# Shaping a minibinder around an aromatic loop

A phenylalanine on a target loop stands out at this site, surrounded by side chains from two binder helices. The target is a winged helix DNA-binding domain-containing protein from Actinomycetota, and its partner is a helical minibinder of 73 residues.

Target sequence: MNRQLSTRRLRASRLAAQLLTGKAPGDPVAAVTRVVALQAQAPGPARLAIRPRTRAVTADAVDRACADGRLVRTWAMRGTLHLLAAQDVRWVVGLLGPVFAKAGRRRREQLGLDDASCERAFAALQRVLRGGEPLVRADIVARLRDHGVAIDPKTQAPPHLLAYAANTGLICRGPDTEGAEPTYVLMDDHVPPVRPMAREEALAELARRYLAGHGPACAADFRAWSGLSSGEAKQAFAAIAEETATVTAAGEPMVALVDADLDPPGDERNPVRLLGHFDPFLLGYRDRRLALDSAHAKDVQAGGGFVRPTVVVAGRVMGTWSLRRAGKKAQAVVTPFSTLPRGSREGLQAQAADLARYLGHPVALAVAG

Starting binder: MYKKLHEFYEKNKDKPNRHEQFKKLIDELADENKLSASEIILGFLDYIEKIKDEEIRNKLKDFVESYLNFLKK

That phenylalanine, target F306, meets binder helices 3 and 4, while helix 2 and the loop after it reach a separate patch around target Q156 and H160. All structures here are computer-generated, and every effect on binding is predicted from them rather than measured. Each design makes one substitution in the parent sequence, meaning the best binder so far.

## Helices 3 and 4 and the flanking arginines

With N69D in place, the binder is predicted to match the parent sequence. In helix 4, binder N69 hydrogen-bonds to target R308, and aspartate turns this into a salt bridge. A charge pair need not improve on a neutral hydrogen bond, perhaps because charged groups give up more favorable interactions with water. The parent keeps N69.

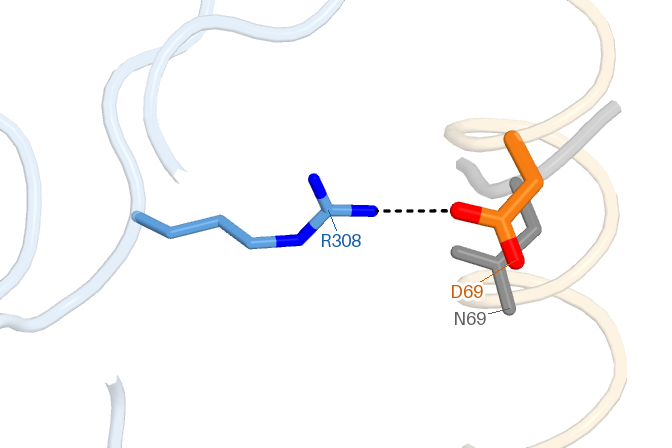
N69D beside target R308, with the old side chain in gray, the new one in orange and the target in blue. Here and below, any dashes link polar atoms that lie close in one sampled model; only those that persist from model to model count as bonds in the text.

After L45N, the predicted affinity for the target is lower. Binder L45, in helix 3, rests against the rings of target H277 and F306. The asparagine variant cannot be placed reliably on the target, so its contacts are unknown. A reasonable inference is that a polar amide substitutes poorly for leucine against these rings, and L45 stays.

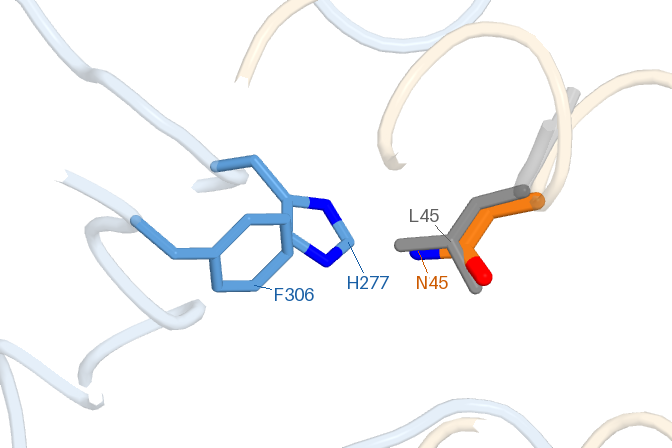
L45N with target H277 and F306.

Modelled engagement of the target by the E49D variant is essentially unchanged. Binder E49, in helix 3, makes a backbone hydrogen bond and a salt bridge to target R325. The shorter aspartate keeps only the backbone bond, suggesting that the salt bridge is dispensable, at least while the residue remains acidic. E49 is retained.

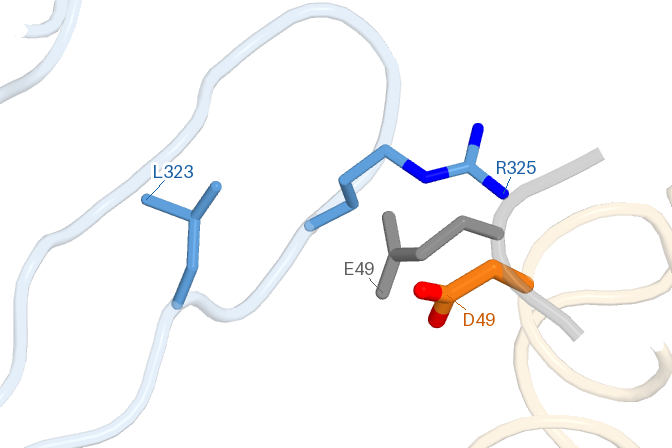
E49D near target L323 and R325.

## Helix 2 and the adjoining loop

With K34L in place, predicted binding is much stronger than for the parent sequence. In the binder loop, lysine lies against target H160 and A163, whereas leucine lies against P159 and H160. Elsewhere, the backbone of binder D31 gains a hydrogen bond to target Q156, binder E32 leaves Q156, and binder E39 loses contact with target T80 and L81.

A branched hydrocarbon plausibly suits the proline and histidine rings because it covers them without drawing a charge out of water, though the neighboring shifts may also contribute. K34L is carried forward.

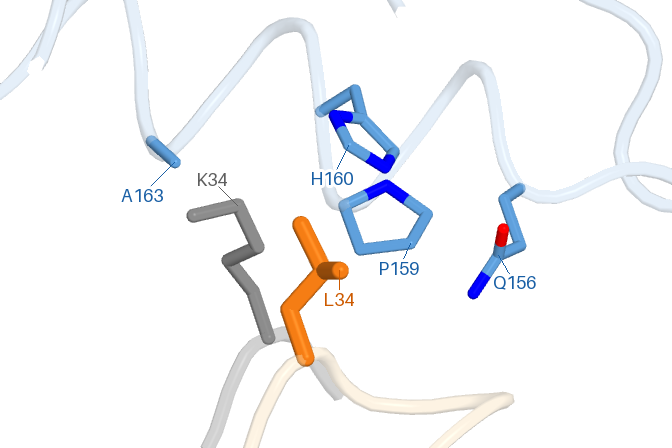
K34L among target Q156, P159, H160 and A163.

For the D31E variant, the computed result is parity with the parent sequence. Binder D31, in helix 2, hydrogen-bonds to target Q156 through both backbone and side chain. Glutamate preserves only the backbone bond, while distant binder K72 gains contact with target K298. The side-chain bond seems to matter little, and D31 remains.

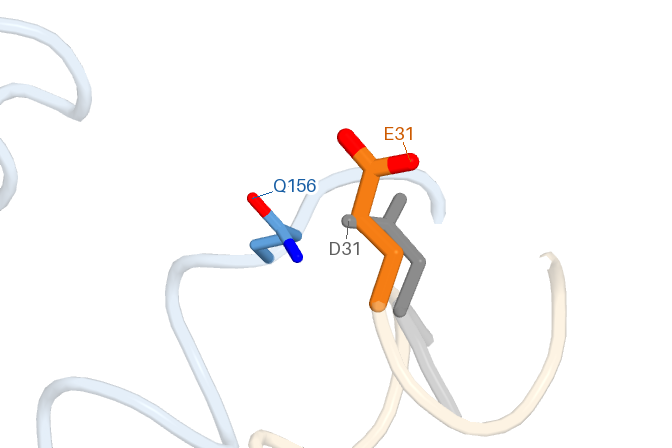
D31E next to target Q156.

## The aromatic loop and the nearby strand

According to the model, S38R likely diminishes binding sharply. Binder S38, in helix 3, touches target F306 and hydrogen-bonds to the backbone of G304 and F306. Arginine bonds instead to target Q39 and the G305 backbone, and lies along F278, G305 and F306. It also brings its positive charge close to target R78, and binder Y2 loses contact with target A180. Bulk, repulsion and the loss of serine's bonds could each outweigh the new contacts, and S38 is kept.

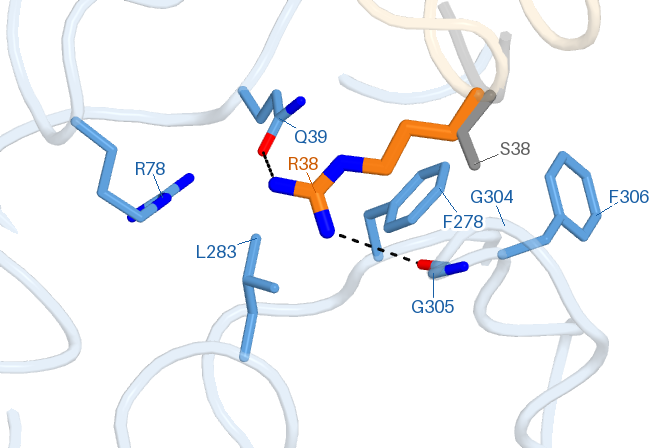
S38R with target Q39, R78, F278, L283 and G304 to F306.

With E65W in place, the binder is expected to underperform the parent sequence. In helix 4, binder E65 forms a salt bridge with target R308, which tryptophan trades for packing against F306 and R308. Binder S38 meanwhile loses its hold on target F306, and contacts shift around binder D31, E32 and E39. The large ring appears to sacrifice a charge pair and unsettle the loop contacts, and the parent retains E65.

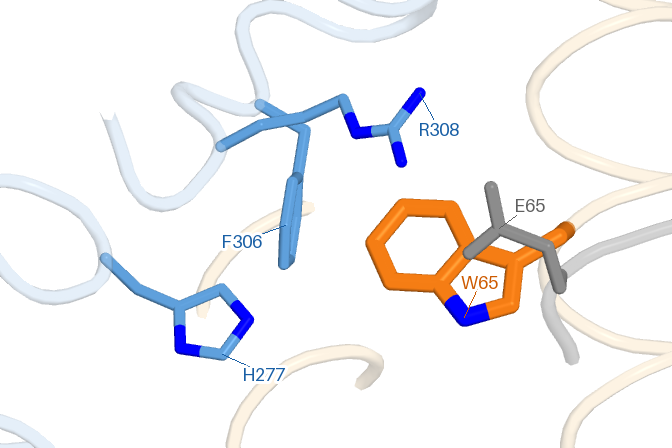
E65W beside target H277, F306 and R308.

After E49H, the computed affinity is lower. Histidine leans on target L323 and R325 but makes neither the salt bridge nor the backbone hydrogen bond of binder E49. Binder E39, I51 and R57 gain hydrogen bonds, while D31 and E54 lose bonds to target Q156 and G327, respectively. Since aspartate is tolerated here, the negative charge, the backbone bond or both probably matter more than the salt bridge itself. E49 stays.

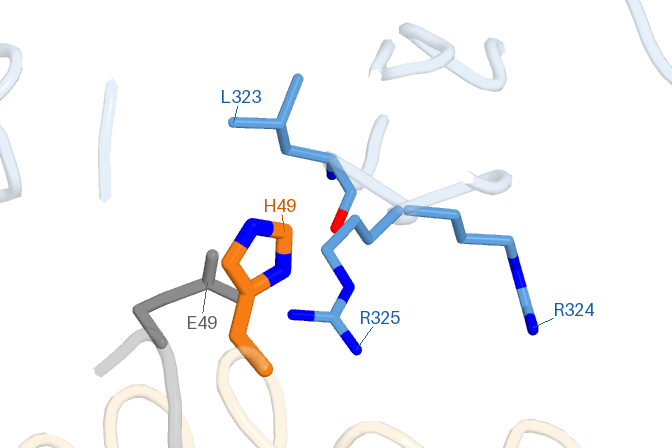
E49H alongside target L323, R324 and R325.

## The edges of the interface

Predicted engagement of the target wanes with E32S. Binder E32, in helix 2, only grazes target R137 and P159, whereas serine makes a backbone hydrogen bond to target Q156. Binder M1 and E39 also gain contacts, and Y2 parts from target A180. These changes do not readily explain the loss, and E32 is kept.

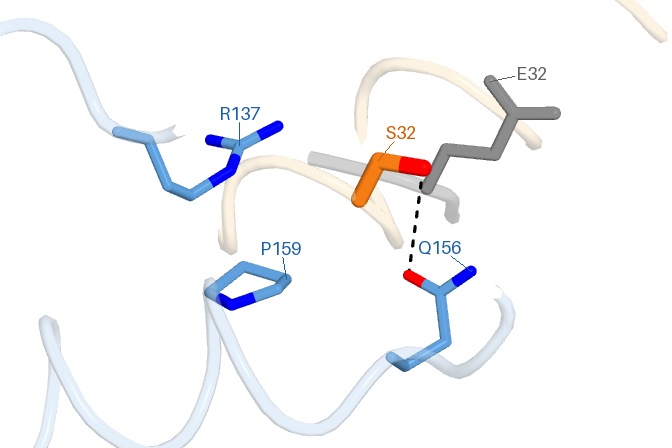
E32S near target R137, Q156 and P159.

With K61F in place, modelled binding is stronger than for the parent sequence. Binder K61, in helix 4, hydrogen-bonds to the backbone of target L323. Phenylalanine gives up that bond and merely brushes the target strand from S322 to R324, while binder L45 loses contact with target F306. The contacts do not account for the gain, although removing a positive charge near target R324 may help. K61F joins K34L in the parent sequence.

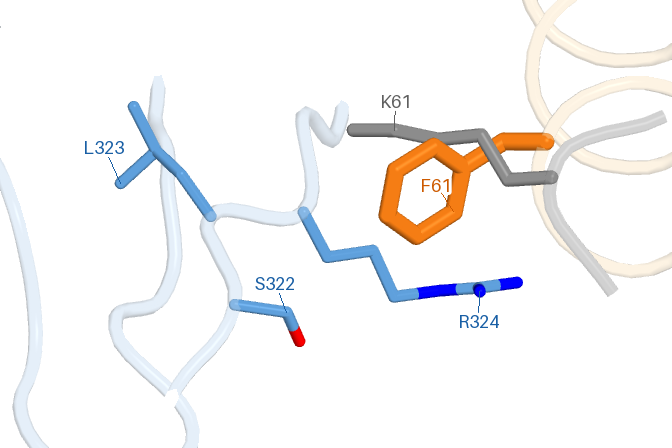
K61F beside target S322, L323 and R324.

For the E54L variant, the predicted result is a loss relative to the parent sequence. Binder E54, in helix 4, touches target A326 and hydrogen-bonds to the G327 backbone. Leucine sits against target R325 and G327, and binder L45 regains target F306. A hydrocarbon side chain cannot accept a hydrogen bond, which may explain the cost. E54 remains.

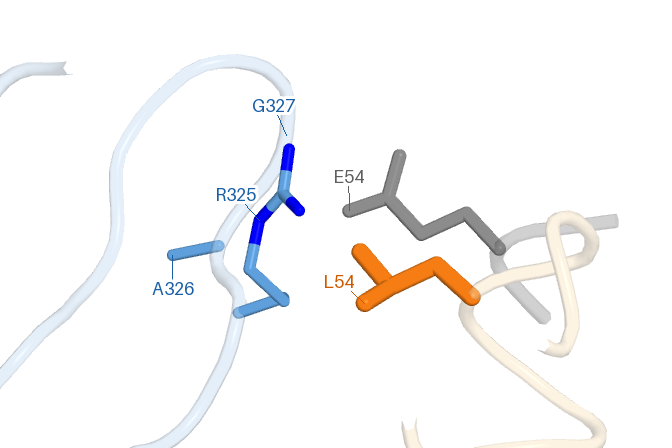
E54L with target R325, A326 and G327.

The model indicates that L34P likely weakens binding. Proline keeps the binder loop against target P159 and H160 and adds A163, while binder E39 and L45 also gain contacts. However, binder D31 loses its hydrogen bonds to target Q156, and binder N33 loses its bond to target R137. Proline restricts the backbone, so it probably pulls these neighbors out of position. The parent keeps L34.

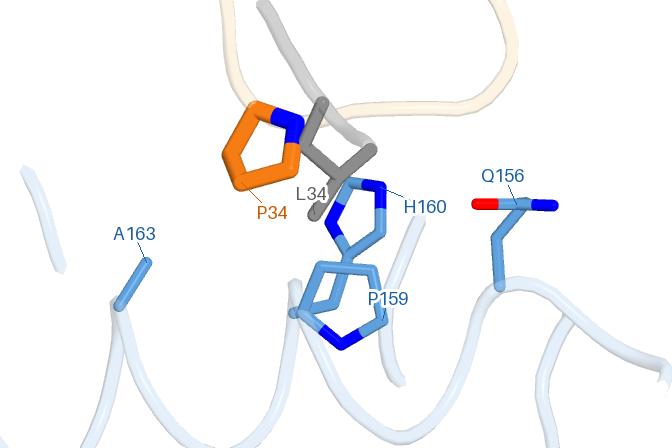
L34P among target Q156, P159, H160 and A163.

## The two ends of helix 3

With K50R in place, the binder is predicted to outperform the parent sequence. Binder K50 makes only glancing contact with the target loop spanning D176 to A180. Arginine hydrogen-bonds to the backbone of target T177 and rests against A180, while binder L34 gains contact with target Q156. The charge is unchanged, so the benefit plausibly comes from the reach and hydrogen-bonding capacity of the guanidinium group. K50R is carried forward.

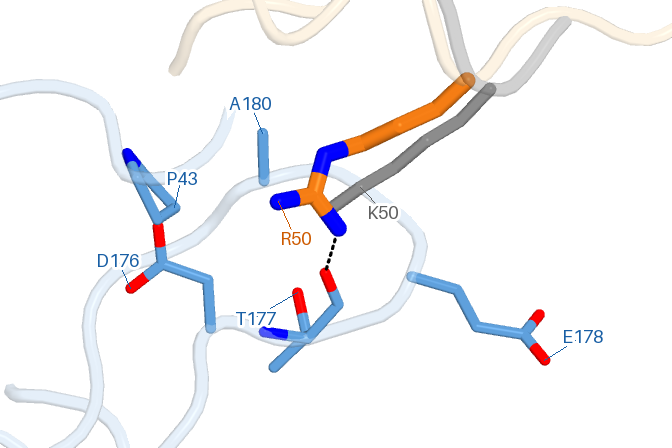
K50R near target P43, D176, T177, E178 and A180.

After S38V, the predicted affinity is far lower. Valine contacts target F278 and G304 to F306, but lacks the hydroxyl that bonds binder S38 to the F306 backbone. Binder L34 also loses target Q156, and binder D46 moves away from target P43 and D176. Both a long, charged replacement and a compact, nonpolar one fare badly, suggesting that this position needs serine's small size, its hydroxyl or both. S38 is retained.

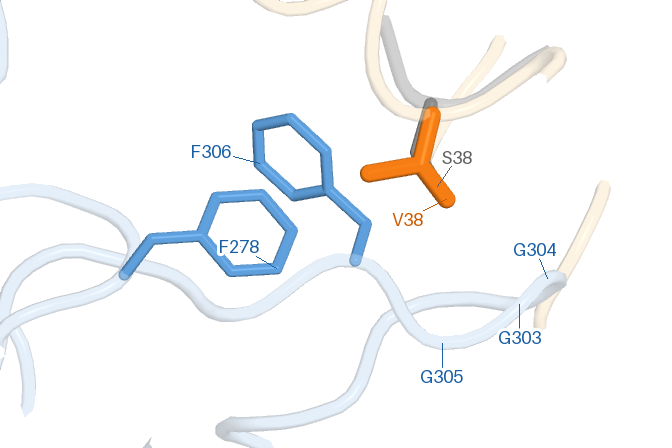
S38V with target F278 and G303 to F306.

## What the target asks of a binder

The best design combines K34L, K50R and K61F. It is predicted to bind far better than the starting binder, and its interface is modelled with confidence.

Final binder: MYKKLHEFYEKNKDKPNRHEQFKKLIDELADENLLSASEIILGFLDYIERIKDEEIRNKLFDFVESYLNFLKK

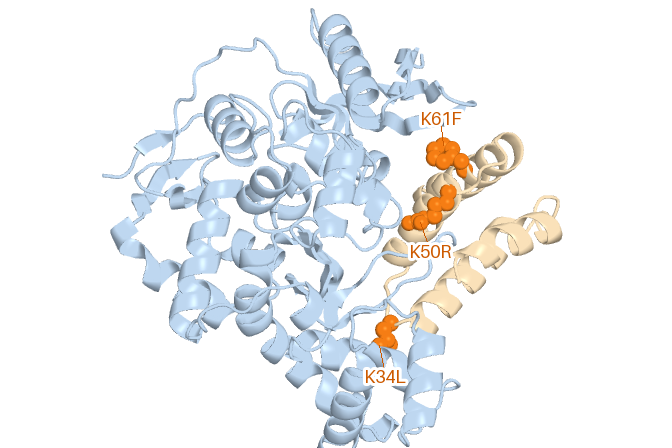
The whole final complex, with the target in pale blue, the binder in pale orange and the side chains changed by K34L, K50R and K61F as orange spheres.

At the center, the predictions favor a small hydrogen-bonding serine at binder position 38 against the target's F306 loop, and a nonpolar leucine at 45 beside target H277. Binder I41, L42 and L68 complete the modelled cover around F306, though their contributions are untested.

Around this center, the predictions favor leucine at binder position 34 against target P159 and H160, arginine at 50 reaching the target T177 backbone, and phenylalanine over lysine at 61 beside target R324. They also prefer acidic binder residues at 49, 54 and 65, facing target R325, the G327 backbone and R308, respectively, and glutamate over serine at 32 for unclear reasons.

The changes to avoid, on these predictions, are larger side chains at binder position 38, a polar amide at 45, proline at 34, and exchanging the polar bonds at 49, 54 or 65 for packing alone.